The target was an acetyltransferase.

Target sequence: MNGTASIDARLAVRAYRPSDCAACALIYVRARIVAFPWRPATSFALADFERDSQDESVLVAERDGQVVGLLSVCPDERFIHLLFVDPDHHRTGVGRRLLAHALEALGPRVWLKCQQKNLPALAFYRSQGWSVTPGGADEVGPWSYVASPAANVAQP

Starting minibinder sequence: MEEEEIEEELERLLKKFLEAIKRFEEEGDIEELKEILQELVVFATANHRGSSELYSAFKRAYSLLMLAKENGGDFLEVFQR

Predicted complex (target, then binder):
């Protein structure tokens, strides 16, 4: 299909830089408040981003000079630890662009965990062709394995 | 509860934030600024009261906290020579 859909040409994904820390810390708090309404909002701290992304590879999505999304990965495990988009930029393609970039960098067979209560995130991953199967449970509740699509199915 | 009460609480928090910025700049009180910034980010986000200008101010404040943290480490190292 030769679509009339536009790609936001001013949205780019790049490697994290230390100067991005404040933007990522804010996104990490703000996005989790929206994504996890069953958790107390006060449990999400600005210092959490540095702690949770330590020793990981971090990508940022930048739009019009502003960081609007982040993805943190443990490359040895092919595991996406964090994927968060600023709530003001939801449904504008940021998450999709971050995932696409991570797959290009890592190759196929990438995975992540997603809480089963996080229905919007699970719907998003399914819409991108990712598989969802039950996983385990932790203190917050049950979670699912979410695995990347097979490489040869990617693009119509 | 009511939109007016949310706006009043946000205004109160913003006044505390501005005062904390001044005390940080004058005296270096990092902990008060960190606490109020945390409270503001959470309240503004939970009540959908953020603006691009407000979140830009939050980013600036947190960047200053990160600079203070780095300088504290460098500061101690210098004085231990």

None of these binders was made or assayed, so every structure and change in binding described here is a prediction.

The first trial was Thr45Asp, in the binder's second helix, where the threonine lay against the target's Arg30 and Ile33. Computed binding went down sharply. The variant could not be placed on the target with confidence. An aspartate might seem a natural partner for Arg30, but it lacks threonine's methyl group, and burying its charge beside Ile33 was probably costly.

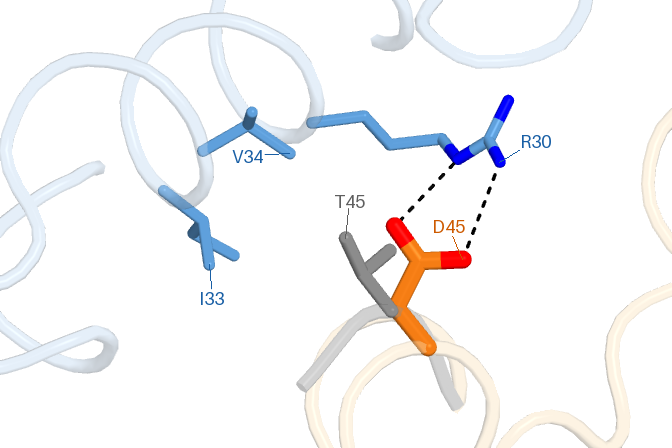
Thr45Asp, with the old side chain in gray, the new one in orange and the target's Arg30, Ile33 and Val34 in blue. The close-ups each come from a single predicted structure, whose polar contacts are dashed; only those that persist from model to model count as bonds in the text.

Val42Met changed a residue one turn earlier on the same helix, which rested on the target's Ile33 and Ala41. This also brought a large drop in computed binding. No reliable binding mode emerged, perhaps because the long methionine did not fit the space that the compact valine had filled.

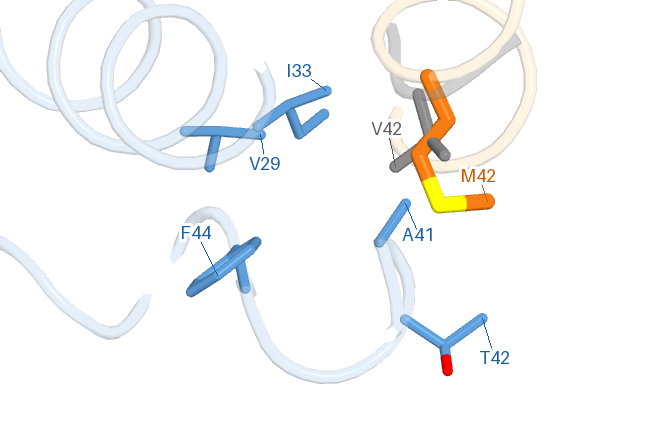
Val42Met beside the target's Ile33, Ala41 and Thr42.

Next came Gln38Tyr + Lys59Leu. The binder's Gln38, in helix 2, touched the target's Ala45 and hydrogen-bonded to the backbone of Leu46, while Lys59, in binder helix 3, lay across the target's Ala22, Ala23 and Leu26. Computed binding went down. The binder shifted, with Tyr38 bonding to the target backbone at Thr42 and Phe44 and Leu59 finding no lasting contact. The binder's Val42, Tyr55 and Tyr62 each lost some packing, and new contacts elsewhere apparently did not compensate. The bulky tyrosine may have caused the shift, but the two mutations were not separated.

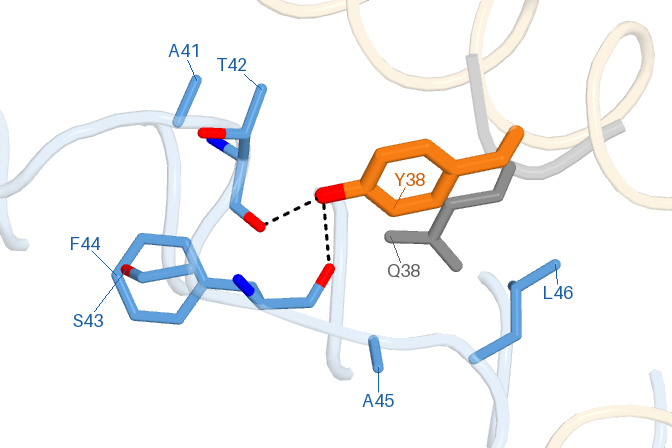
Gln38Tyr along the target's stretch from Ala41 to Leu46.

Ser52Gln + Glu70Lys altered two helix 3 residues, neither of which had a persistent contact with the target. Computed binding went up, and this variant replaced the starting design as the parent. Gln52 hydrogen-bonded to the target's Gln66, and the binder's Val41 and Tyr55 both gained packing against the target's Leu26. Lys70 stayed out of the interface. Glutamine's longer reach was the likeliest explanation, although a contribution from the charge reversal at position 70 could not be excluded.

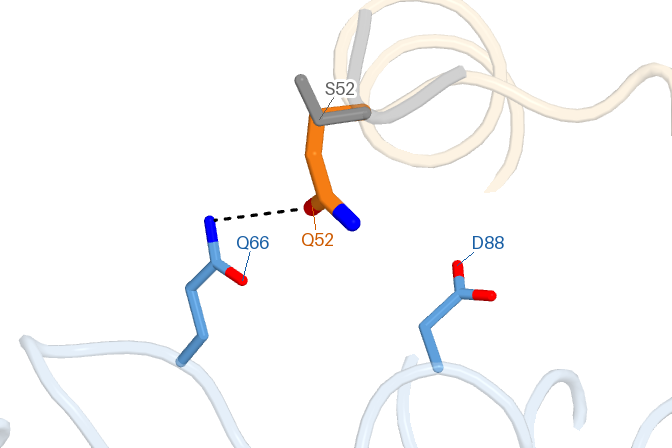
Ser52Gln with the target's Gln66 and Asp88.

Gln38Trp + Tyr62Trp replaced two binder residues that both hydrogen-bonded to the backbone of the target's Leu46. Gln38 also bonded to the target's Phe44 backbone and touched Ala45, while Tyr62, in helix 3, sat among the target's Ala22, Ala25 and Leu46. Computed binding fell steeply. The prediction gave no dependable complex. Either tryptophan could have been too large to preserve the backbone hydrogen bonds.

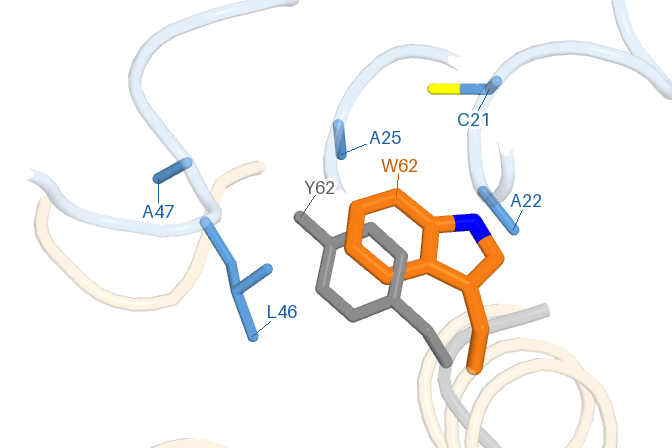
Tyr62Trp near the target's Ala22, Ala25 and Leu46.

In Tyr55Lys, the original helix 3 tyrosine leaned on the target's Leu26 and Arg30 and hydrogen-bonded to that arginine. Computed binding went far down. The lysine formed salt bridges with the target's Asp86 and Asp88, but it also brought a positive charge close to Arg30. The binder moved, and its Lys59 came away from the target's Ala22, Ala23 and Leu26. Repulsion and lost packing seemed to outweigh the new ion pairs.

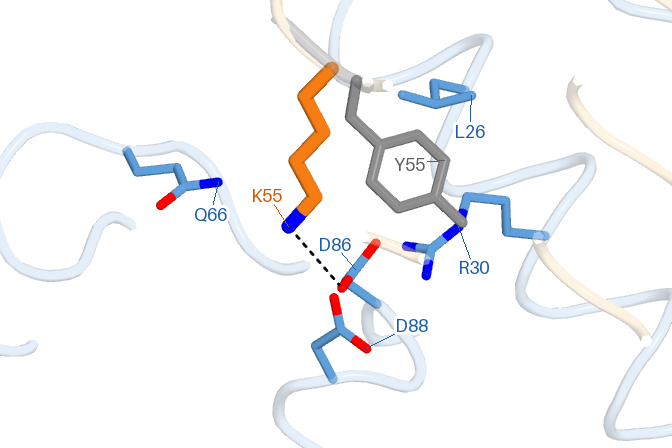
Tyr55Lys with the target's Leu26, Arg30, Asp86 and Asp88.

Phe58Leu exchanged a helix 3 ring that pressed against the target's Leu26. Computed binding rose by a large margin, and the mutation was carried into the parent. Leu58 only grazed Leu26, so the contacts did not explain the gain. One possibility was that a smaller side chain, still hydrophobic, let the neighboring binder residues settle better onto the target.

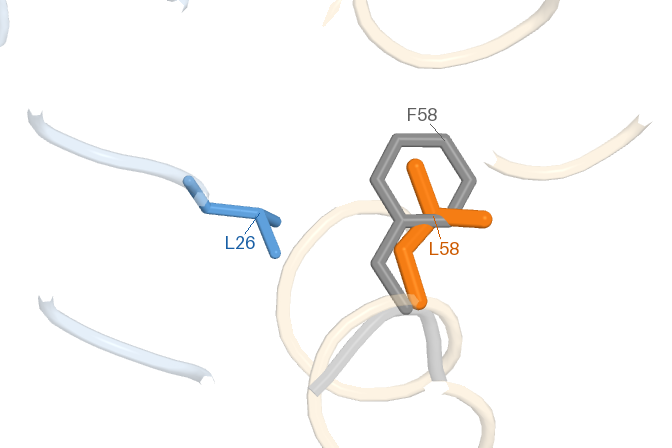
Phe58Leu next to the target's Leu26.

Val42Leu was tried on this parent, in which the valine contacted the target's Ile33, Ala41 and Thr42. The result was a large fall in computed binding. Leucine kept the same partners, and the binder's Thr45 gained a hydrogen bond to the target's Arg30, but the binder's Val41 lost its packing against Arg30 and Leu46. As with methionine, extra length at position 42 probably disturbed a close fit.

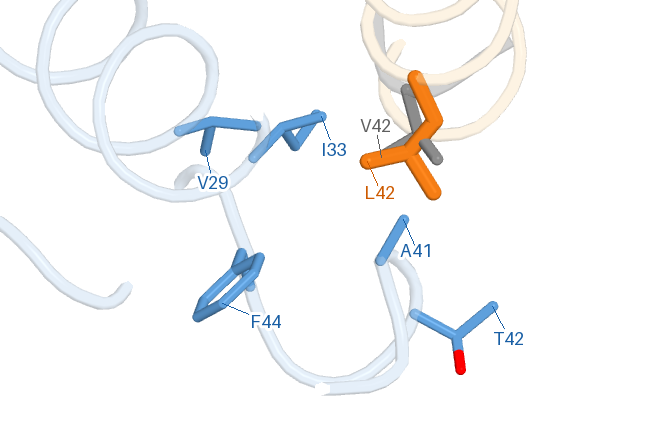
Val42Leu among the target's Ile33, Ala41 and Thr42.

Gln38Asn shortened the binder side chain that touched the target's Ala45 and bonded to the backbone of Phe44 and Leu46. Computed binding was essentially unchanged, and the parent kept its glutamine. Asparagine retained the Ala45 contact and the bond to Leu46, which suggested that a shorter amide sufficed and that the bond to Phe44 was dispensable.

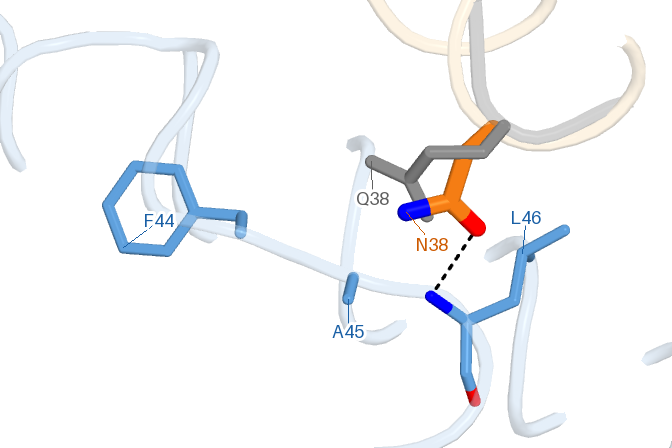
Gln38Asn beside the target's Phe44, Ala45 and Leu46.

Gln38Arg + Ser63Asn changed the same backbone-binding glutamine along with a helix 3 serine that only brushed the target's Ala22. Computed binding dropped heavily. The variant had no well-defined position on the target. Arginine's length and charge may have been ill suited to a site that accepted neutral amides, though Asn63 could have shared the responsibility.

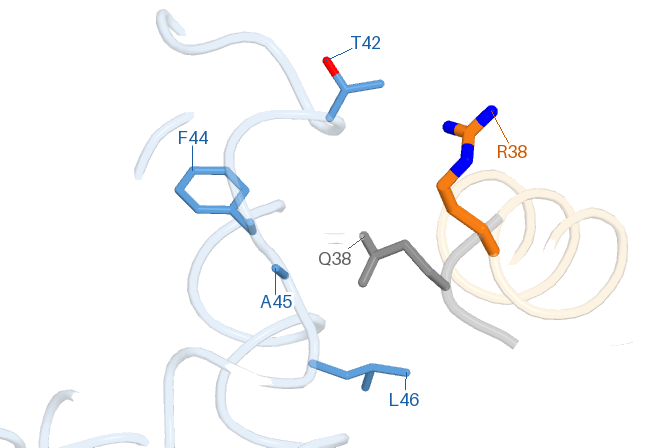
Gln38Arg with the target's Thr42, Phe44, Ala45 and Leu46.

Leu37Trp + Thr45Trp involved two helix 2 residues: Leu37 lightly touched the target's Leu46, and Thr45 rested on its Arg30 and Ile33. Computed binding went down a long way. There was no trustworthy complex from which to read contacts. The large rings plausibly crowded the face of the helix, but neither could be blamed individually.

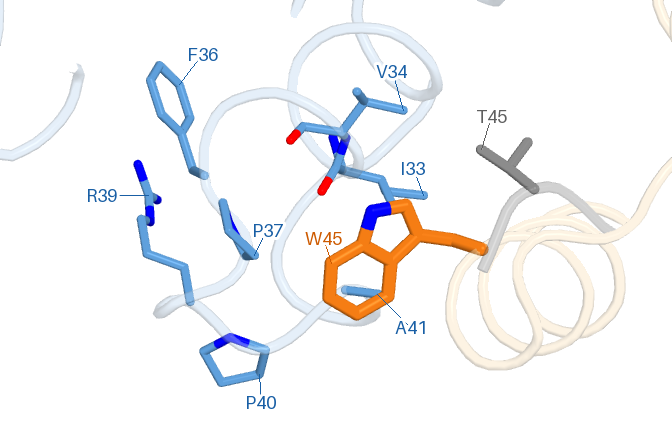
Thr45Trp, overlaid on the parent's pose, near the target's Ile33, Val34, Pro37 and Ala41.

Met66Lys replaced a helix 3 methionine in marginal contact with the target's Glu50. Computed binding fell sharply. Lysine nevertheless formed a salt bridge with Glu50 and lay against the target's Cys21, so the contacts alone did not account for the loss. Stripping water from the charged side chain may have cost more than the salt bridge returned.

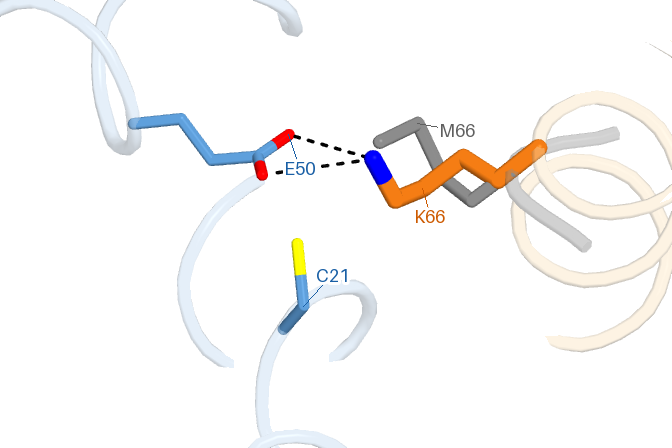
Met66Lys with the target's Cys21 and Glu50.

Val42Thr revisited the binder valine seated on the target's Ile33, Ala41 and Thr42. Computed binding held about level, and valine stayed in the parent. The new threonine kept the latter two contacts but not the one with Ile33. Threonine resembles valine in size and in branching at the beta carbon, so together with the methionine and leucine results, this suggested that shape mattered more here than strict hydrophobicity.

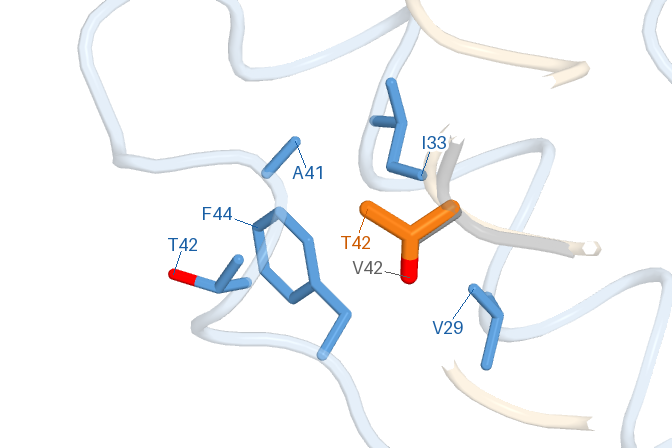
Val42Thr facing the target's Ile33, Ala41 and Thr42.

In Lys59Thr + Met66Leu, the parent's lysine spanned the target's Ala22, Ala23 and Leu26, and its methionine just reached the target's Glu50. Computed binding went up, and both mutations joined the parent. Thr59 still covered the two alanines, and Leu66 settled against the target's Cys21 and Ala22. The target's Leu26 gained contact with the binder's Tyr62 and lost it with Tyr55. Compact, uncharged side chains probably suited this largely nonpolar patch, although the gain could not be assigned to either mutation.

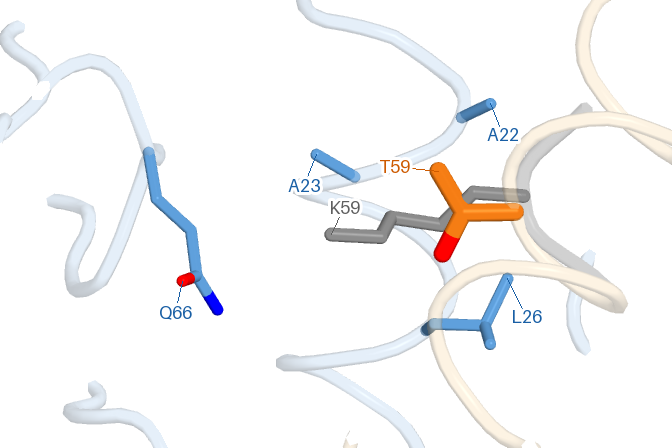
Lys59Thr near the target's Ala22, Ala23 and Leu26.

Tyr55Ile changed the binder tyrosine that by now packed only against the target's Arg30. Computed binding declined. Isoleucine also touched Arg30, and the binder's Thr45 gained a hydrogen bond to it, but the binder's Val41 parted from the target's Leu46. Since lysine had also lowered computed binding here, a flat aromatic ring may have been the better surface to lay against the arginine.

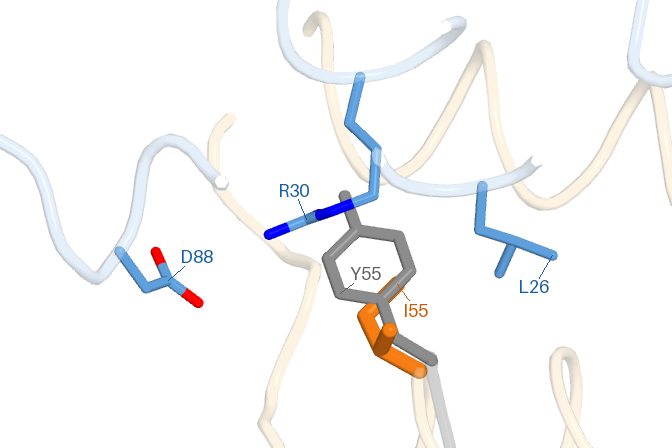
Tyr55Ile with the target's Leu26, Arg30 and Asp88.

Leu58Glu + Ser63Tyr altered two binder residues with only glancing contacts, to the target's Leu26 and Ala22 respectively. Computed binding went down steeply. The new side chains touched the same partners just as lightly, but the binder's Val41 lost the target's Leu46, and its Thr59 lost Ala22. An acidic group in the nonpolar surroundings of position 58 was a plausible cause, as was the added bulk at position 63.

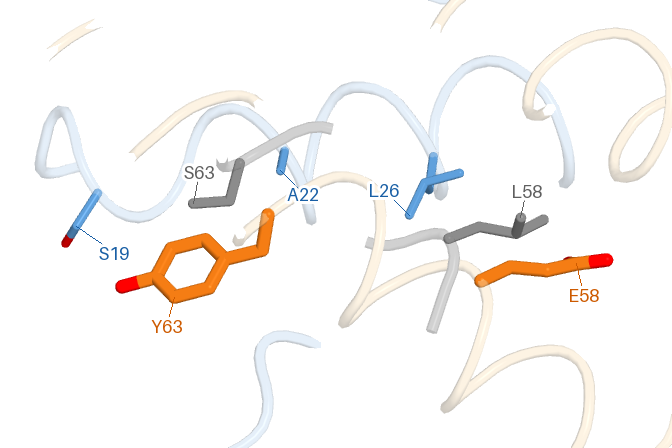
Leu58Glu + Ser63Tyr beside the target's Ser19, Ala22 and Leu26.

Ala46Val + Leu58Asp changed a helix 2 alanine that skimmed the target's Ile33 and Ala41, together with the leucine that grazed its Leu26. Computed binding again fell far below the parent's. Val46 remained at the fringe of the interface, and Asp58 had no stable target contact. The binder's Leu37 gained packing against the target's Leu46, but Val41 lost the target's Val29 and Leu46, and Val42 lost the target's Thr42. Both trials with an acid at position 58 thus loosened Val41, which pointed to the charge, though each included a second mutation.

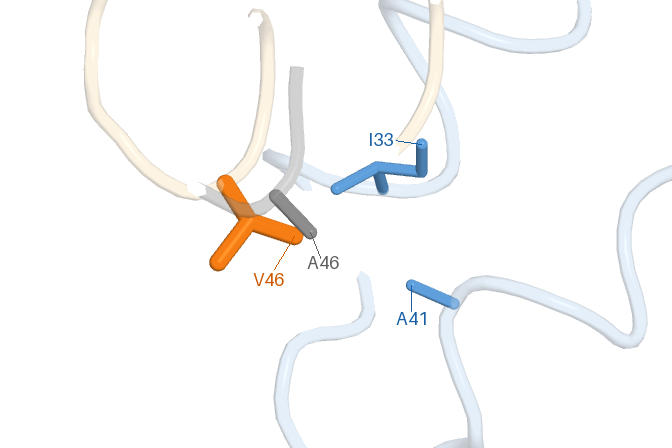
Ala46Val next to the target's Ile33 and Ala41.

The best design overall carried Ser52Gln + Phe58Leu + Lys59Thr + Met66Leu + Glu70Lys. Its computed binding was far above that of the starting design, and its interface was predicted with confidence.

Final sequence: MEEEEIEEELERLLKKFLEAIKRFEEEGDIEELKEILQELVVFATANHRGSQELYSALTRAYSLLLLAKKNGGDFLEVFQR

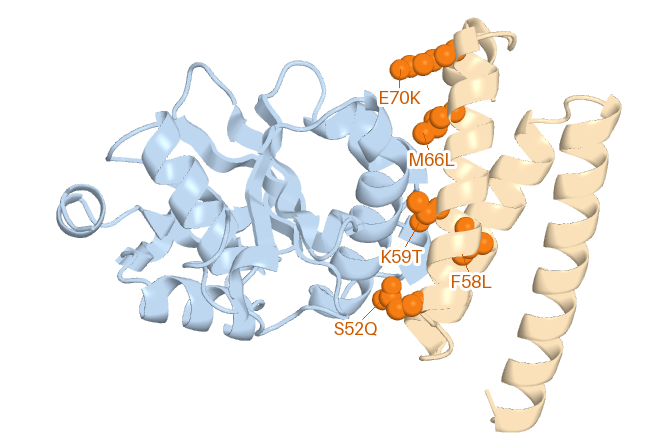
The whole final complex, with the target in pale blue, the binder in pale orange and the side chains that differ from the start as orange spheres.

The predictions favored a close, mostly uncharged interface carried by two binder helices. On helix 2, they favored glutamine or asparagine at position 38 to bond with the target's Leu46 backbone, and a small beta-branched residue, valine or threonine, at position 42. The binder's Thr45 covered the target's Arg30 and Ile33. Its Val41 lay among the target's Leu26, Val29, Arg30 and Leu46; it was never mutated, but several drops in computed binding coincided with its losing contacts.

On helix 3, the favored design used Gln52 to bond with the target's Gln66 and Asp88, Tyr55 against the target's Arg30, and Tyr62 over the target's Ala22, Ala25, Leu26 and Leu46. Leucine was strongly preferred to phenylalanine at position 58, and the binder's Thr59 and Leu66, favored as a pair, covered the target from Cys21 to Ala23. The predictions disfavored longer side chains at binder position 42, aspartate at 45, and lysine at 55 or 66, even where it formed salt bridges. Less directly, through paired mutations, they also argued against bulky residues at 37, 38 and 45, tryptophan at 62, and acids at 58.